# Redesigning a minibinder against a minor tail protein

The target, a minor tail protein or one domain of it: MANALYDKGREKFLTGDIDWLNDNIKAYLIDVADYTVDLANDEFLDDIPSGAIVATSINLTSKTATSGVADAENVVFTLVEGDQSEAVVLAKDTGTAGTSPLIAYIDNATGLPVTPNGGDITVVWDNGGNKIFKL

The starting 91-residue minibinder: DELRERIRELLRSKKFSSAREMLREIDELAEEYIEENYEINSFGNYISQTPGLDDDGRPKGYFQFGVRVDGEDETIRIDLEDFIEEIYKNQ

The two are predicted to dock like this:
Amino acid sequence: MANALYDKGREKFLTGDIDWLNDNIKAYLIDVADYTVDLANDEFLDDIPSGAIVATSINLTSKTATSGVADAENVVFTLVEGDQSEAVVLAKDTGTAGTSPLIAYIDNATGLPVTPNGGDITVVWDNGGNKIFKL
Amino acid sequence: DELRERIRELLRSKKFSSAREMLREIDELAEEYIEENYEINSFGNYISQTPGLDDDGRPKGYFQFGVRVDGEDETIRIDLEDFIEEIYKNQ
């Protein structure tokens, strides 16, 4: 399944609680040994154990939402060490994990699983018609 | 293969001022080669990675690039271990 969305994230797009363009959106590199995704029920970043987060990006930049298609610049995790990682999560960062809504769970990228080697890890987003995701 | 031979030629042809400069130039050469010889994948997400440095500042690890071959996503991996001799002579 390409770029799955959390159901609670879909809900918050509909209610206006997530503004793709103006909110701070971050990517998180995830070791799934400590986190089993529940797309129906997971709602906030604190549903992901902090020990499962191998790296956190800066805010996504150059975001677009034309025709309901979410896009952004590629994401760089800088100088990553840690456990083999199997997924990337997008979430709105409110500054508090318990109020930071989960948006997307991505586990089908070429090159996942990835084992950090102390260098930079870059997520290059899909350039197909749906980009990162389409609502 | 041709990409690895080009990397060896680069490493033999000059001295670099730092390990990070060396890694940057290998990365640029590999990216250019891949752009010339493969479709850079615009469908599906992919993960790339550059090597890091160890505690002594020496290069460690591998480069990873995503490419598309005959409609399938593949990974190209370049291990620094394959160039140990050239790297030592450059240090």

The binder's first strand pairs with the target's strand around Thr122 and Val124 through backbone hydrogen bonds. Binder Ile47 sits among the target's Ala109, Gly111, Leu112, Val114 and Val123, while binder Gln49 reaches the loop carrying Thr115 and Asn117. All structures and changes in binding here come from computation, not experiment.

Every swap is in the binder, and each round is compared with the running best, initially the starting design.

## Round 1

Swapping serine 48 to phenylalanine and threonine 50 to tyrosine leaves predicted affinity about the same. Both strand position 48 and loop position 50 keep their backbone pairing, with target Thr122 and Asp120 respectively. The new rings lie against target Val124 and Asp120, but binder Tyr46 loses its Val124 packing, so gains and losses may cancel. Neither swap is kept.

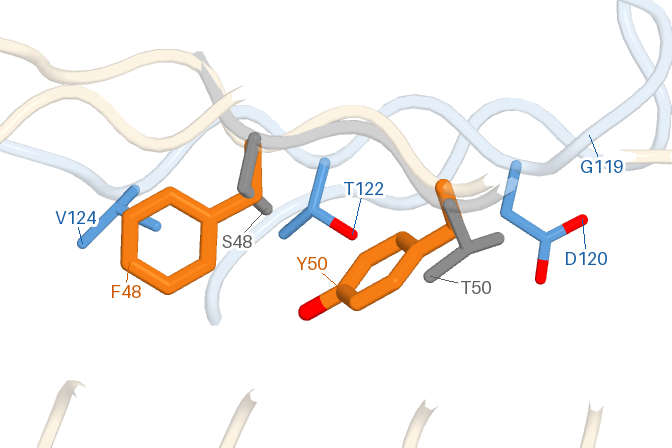
Serine 48 to phenylalanine and threonine 50 to tyrosine near target Asp120, Thr122 and Val124, with old side chains gray, new ones orange and target residues blue. In every panel, a dashed line is a polar contact in that particular model; the text counts only contacts that most of the models share.

## Round 2

Tyrosine 46 to valine with serine 48 to alanine makes no appreciable difference to predicted binding. Valine gives up the ring's contacts with target Thr110 and Val124, yet both positions keep their backbone hydrogen bonds, which probably matter more here. The starting design stays.

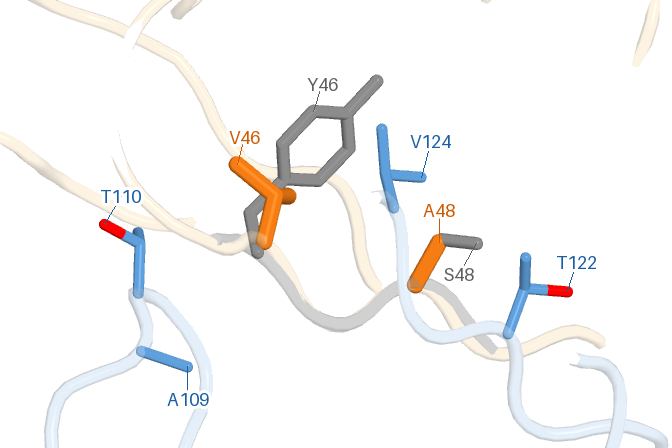
Tyrosine 46 to valine and serine 48 to alanine beside target Thr110, Thr122 and Val124.

## Round 3

With isoleucine 47 to threonine and glutamine 49 to glutamate, predicted affinity is far lower. The variant has no reliable docked position to inspect. It puts a hydroxyl at a hydrophobic anchor and a charge beside the target's Asn117 loop, and this round cannot separate their effects.

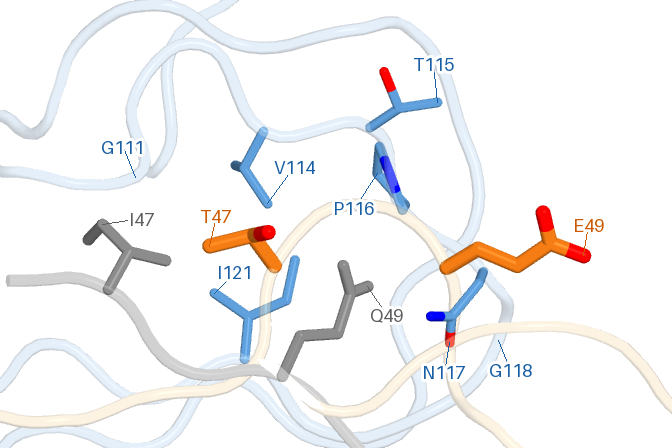
Isoleucine 47 to threonine and glutamine 49 to glutamate, laid onto the earlier pose near target Val114, Asn117 and Ile121.

## Round 4

Serine 48 to aspartate plus proline 51 to isoleucine gives a much poorer predicted binder. Ser48 paired with target Thr122, while Pro51 only grazed target Asn117 and Gly119. The variant cannot be placed with confidence; a charge on the pairing strand or a loosened loop could be responsible.

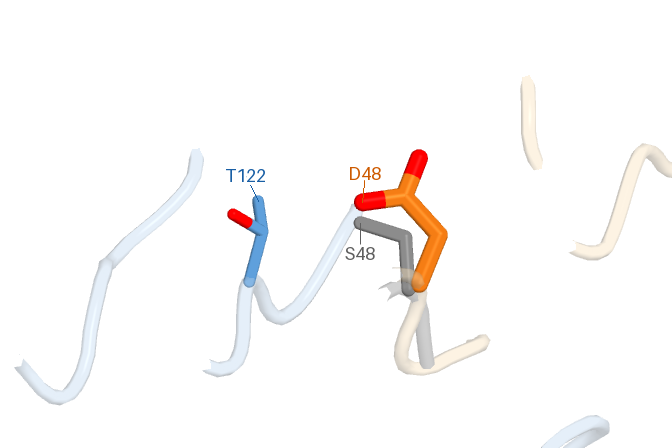
Serine 48 to aspartate beside target Thr122.

## Round 5

Isoleucine 47 to threonine, alone this time, is expected to reduce affinity, though less severely than the pair in round 3. Again the binding geometry is uncertain. Threonine keeps the branched shape but is smaller and polar, so it likely suits the greasy patch of target Leu112, Val114 and Val123 poorly.

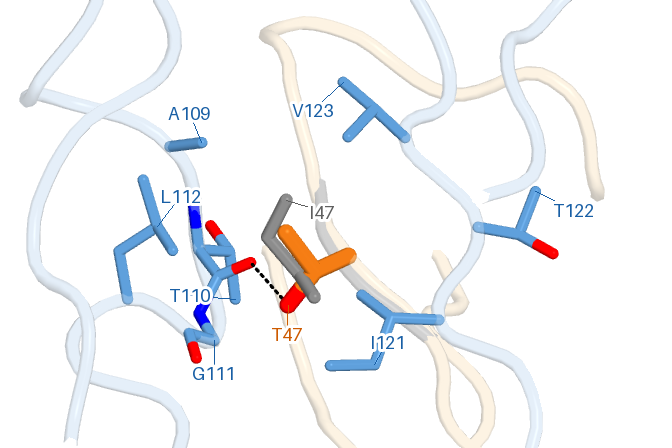
Isoleucine 47 to threonine among target Ala109, Leu112 and Val123.

## Round 6

Predicted affinity holds roughly steady with glycine 44 to arginine and tyrosine 46 to glycine. In the loop, Arg44 trades a backbone hydrogen bond to target Asp126 for bonds to target Asn108 and Thr110. Gly46 still pairs with target Val124, again suggesting that the ring is dispensable. The running best is unchanged.

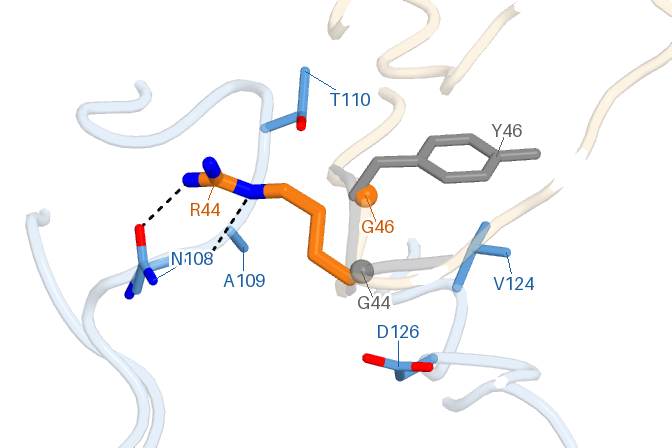
Glycine 44 to arginine and tyrosine 46 to glycine near target Asn108, Thr110, Val124 and Asp126.

## Round 7

Isoleucine 47 to leucine together with glutamine 64 to glycine is expected to reduce affinity sharply. No trustworthy complex emerges. Leucine preserves the anchor's hydrophobic character, and Gln64 merely brushed target Gly111 and Val114. Glycine might destabilize the binder's second strand, but the contacts do not settle the cause.

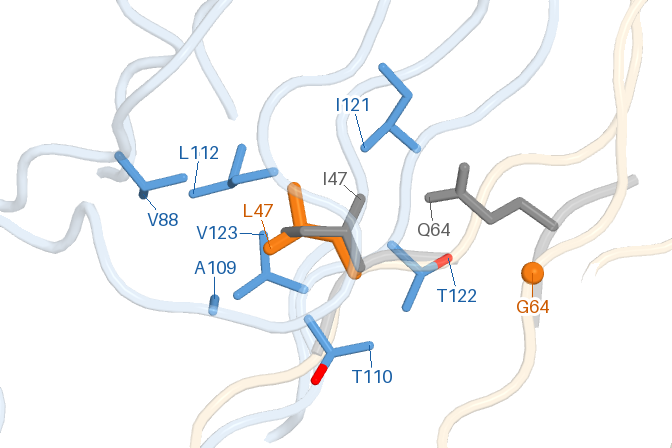
Isoleucine 47 to leucine and glutamine 64 to glycine, with target Ala109, Leu112, Ile121 and Val123.

## Round 8

Serine 42 to tyrosine and glutamine 49 to serine yield a poorer predicted binder. Tyr42, in a loop, gains backbone bonds to target Asn127 and Gly128. Ser49 still touches target Ile121 but loses glutamine's hydrogen bonds to Thr115 and Asn117. The shorter reach is a plausible cause, though it is not tested alone.

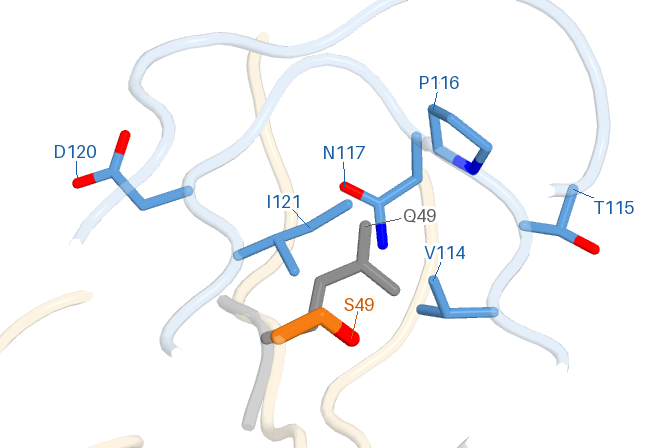
Glutamine 49 to serine near target Thr115, Asn117 and Ile121.

## Round 9

Serine 42 to asparagine with isoleucine 47 to leucine leaves predicted binding essentially level. Asn42 adds a backbone bond to target Asn127. Leu47 keeps target Leu112, Val114 and Val123, exchanging Ala109 and Gly111 for Ile121. Leucine can therefore fill this site, which points to Gly64, or the combination, as the trouble in round 7. The starting design remains the running best.

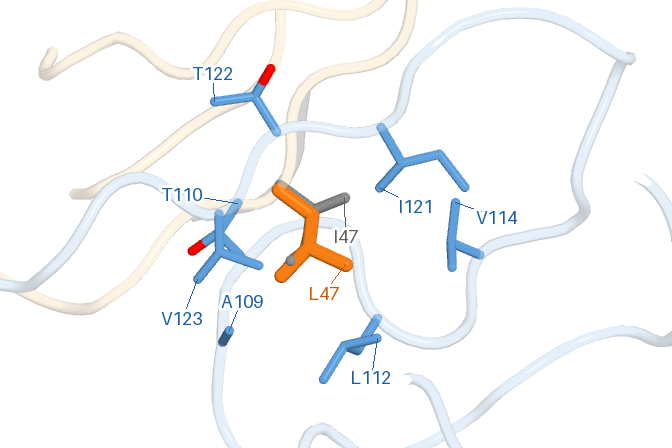
Isoleucine 47 to leucine among target Leu112, Val114, Ile121 and Val123.

## Round 10

With tyrosine 46 to phenylalanine and glutamine 49 to glutamate, predicted affinity is higher. Phe46 keeps tyrosine's contacts with target Thr110 and Val124. Glu49 still meets target Asn117 and Ile121, but both it and binder Tyr62 lose their bonds to target Thr115.

Meanwhile, Arg20 and Arg24 on the binder's second helix form salt bridges with target Asp120, and Arg20 rests against target Leu79. This added surface may explain the gain, though neither swap can be credited alone. Both enter the running best.

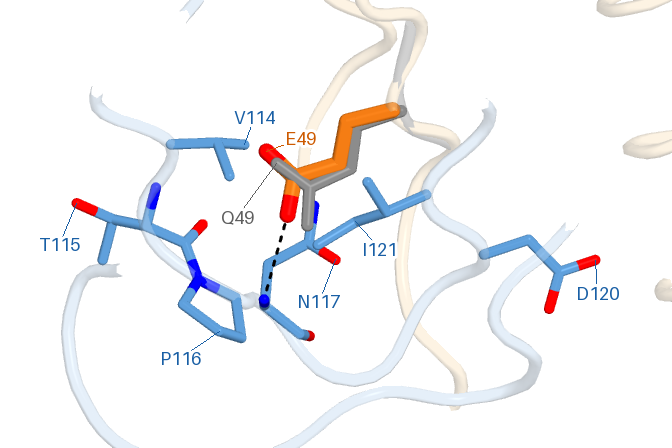
Glutamine 49 to glutamate near target Thr115, Asn117 and Ile121.

## Round 11

Phenylalanine 46 to isoleucine and glycine 66 to histidine make a far poorer predicted binder, with no dependable pose. Position 46 has already accepted valine and glycine, so suspicion falls on position 66. It lies on the binder's second strand close to target Thr110 and Gly111, where a ring may not fit.

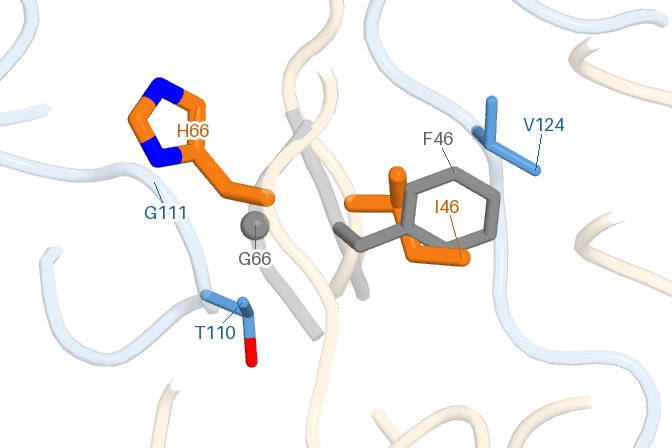
Phenylalanine 46 to isoleucine and glycine 66 to histidine near target Thr110, Gly111 and Val124.

## Round 12

Glycine 52 to proline is expected to enhance affinity. Glycine only skimmed the target's loop, whereas the proline ring settles against its Asn117 and Gly118. Proline also restricts the backbone, so it may steady the binder's loop while adding contact. Pro52 is carried forward.

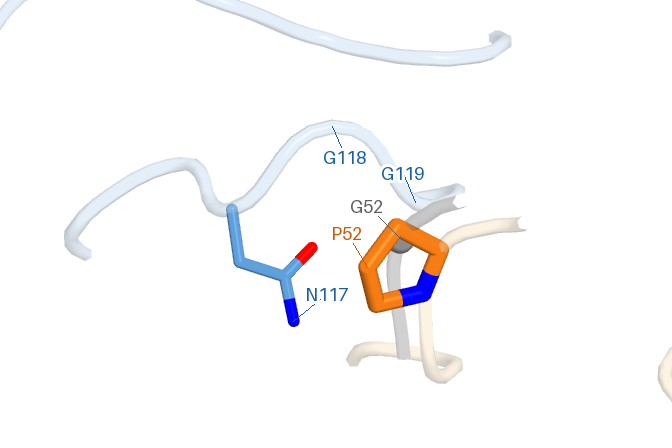
Glycine 52 to proline beside target Asn117, Gly118 and Gly119.

## Round 13

Glutamate 49 to glutamine, with lysine 89 to arginine, produces a better predicted binder. The restored glutamine regains the bond to target Thr115's backbone and adds contact with Pro116. Its amide can donate hydrogen bonds to backbone carbonyls, which a charged glutamate cannot. Position 89, on the third helix, has no lasting target contact before or after, so Gln49 is the likelier contributor. Both swaps are kept.

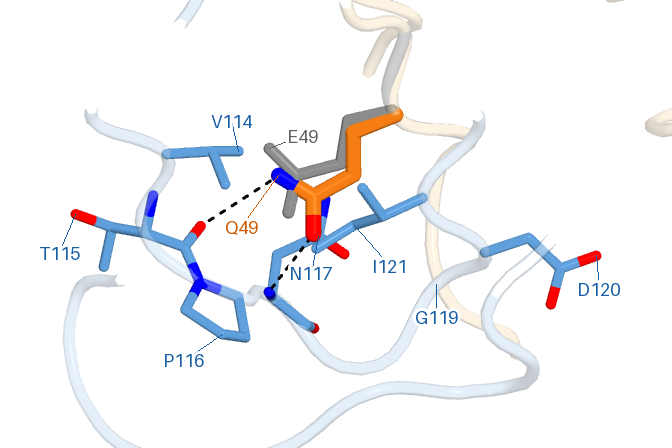
Glutamate 49 to glutamine near target Thr115, Pro116, Asn117 and Ile121.

## Round 14

Predicted affinity is much lower after asparagine 41 to aspartate and phenylalanine 46 to arginine. Arg46 retains target Val124 but loses Thr110, and loop position 41 loses its faint Thr110 contact. Binder Arg20 leaves target Leu79, and Arg24 leaves Val76 and Asp120. Either new charge could be disturbing how the helix sits.

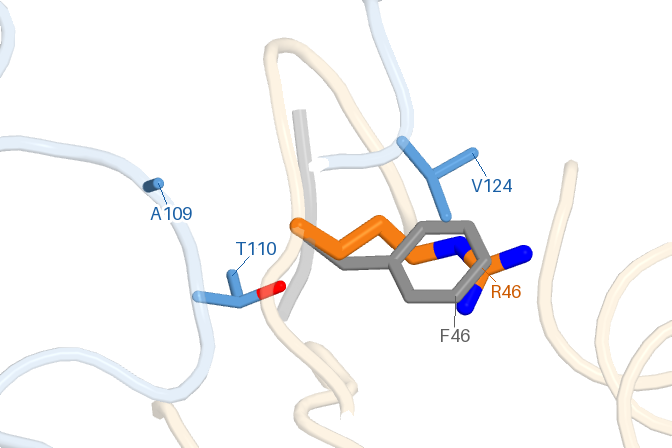
Phenylalanine 46 to arginine near target Thr110 and Val124.

## Round 15

Threonine 50 to histidine is expected to reduce affinity greatly. Thr50 hydrogen-bonded to target Asn117 and Asp120; histidine loses those bonds and only grazes Asn117 and Gly119. Binder Arg24 also loses its salt bridge to Asp120. Bulk alone does not explain this, since tyrosine kept the backbone pairing in round 1, albeit in a different background.

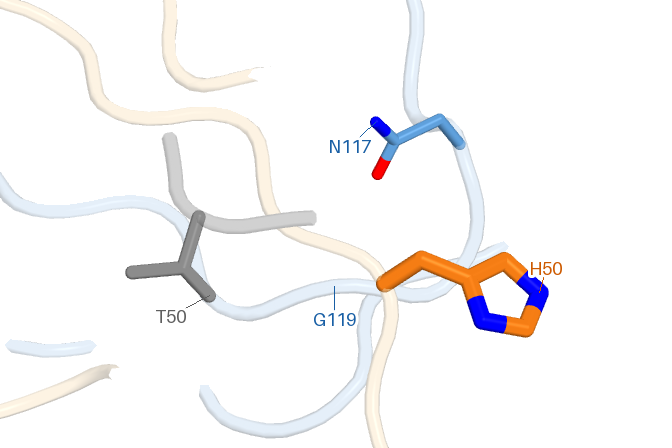
Threonine 50 to histidine near target Asn117 and Gly119, with the old binder laid onto the new pose.

## Round 16

Glutamine 49 to leucine with glutamine 64 to asparagine gives a much poorer predicted binder. Leu49 still lies against target Asn117 and Ile121, but its side chain cannot hydrogen-bond to the loop's backbone. The bridge from binder Arg24 to target Asp120 also goes. Position 64 makes no steady target contact either way, though an effect on the fold remains possible.

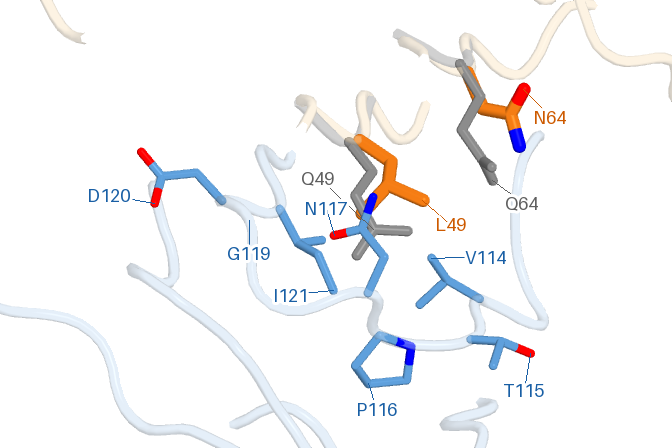
Glutamine 49 to leucine and glutamine 64 to asparagine, with target Thr115, Pro116, Asn117 and Ile121.

## The overall best design

The design from round 13 finishes on top: DELRERIRELLRSKKFSSAREMLREIDELAEEYIEENYEINSFGNFISQTPPLDDDGRPKGYFQFGVRVDGEDETIRIDLEDFIEEIYRNQ

It differs from the start by tyrosine 46 to phenylalanine, glycine 52 to proline and lysine 89 to arginine. Its predicted affinity is far higher, and its interface is modelled with confidence.

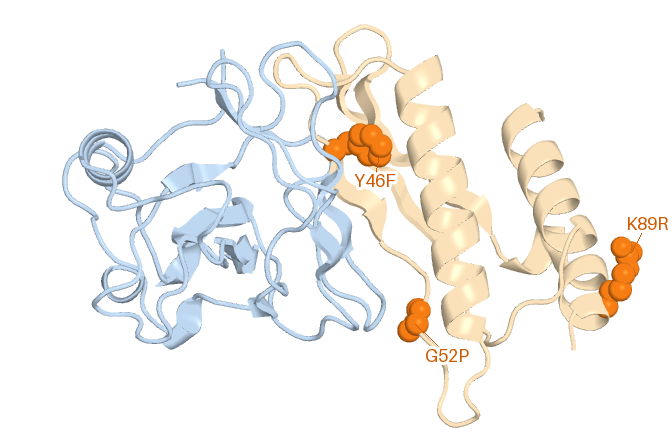
The final complex, target pale blue and binder pale orange, with side chains that differ from the start as orange spheres.

## What this target wants

The predictions favor a binder whose residues 45 to 50 pair, backbone to backbone, with target Thr110, Val124, Thr122 and Asp120. Binder position 47 needs a hydrophobic side chain, isoleucine or leucine, against target Leu112, Val114 and Val123. Position 49 does best with a long polar group, preferably glutamine, reaching the target's Thr115 and Asn117 backbone. Thr50 and Pro52 suit the adjoining target loop, and the better designs bring binder Arg20 and Arg24 to target Asp120. Positions 46 and 48 accept varied uncharged residues, with phenylalanine and serine in the best design.

The predictions argue against threonine at 47 and histidine at 50. More tentatively, because these came in paired swaps, they disfavor charge at 41, 46 or 48, serine or leucine at 49, and replacing Pro51, Gln64 or Gly66.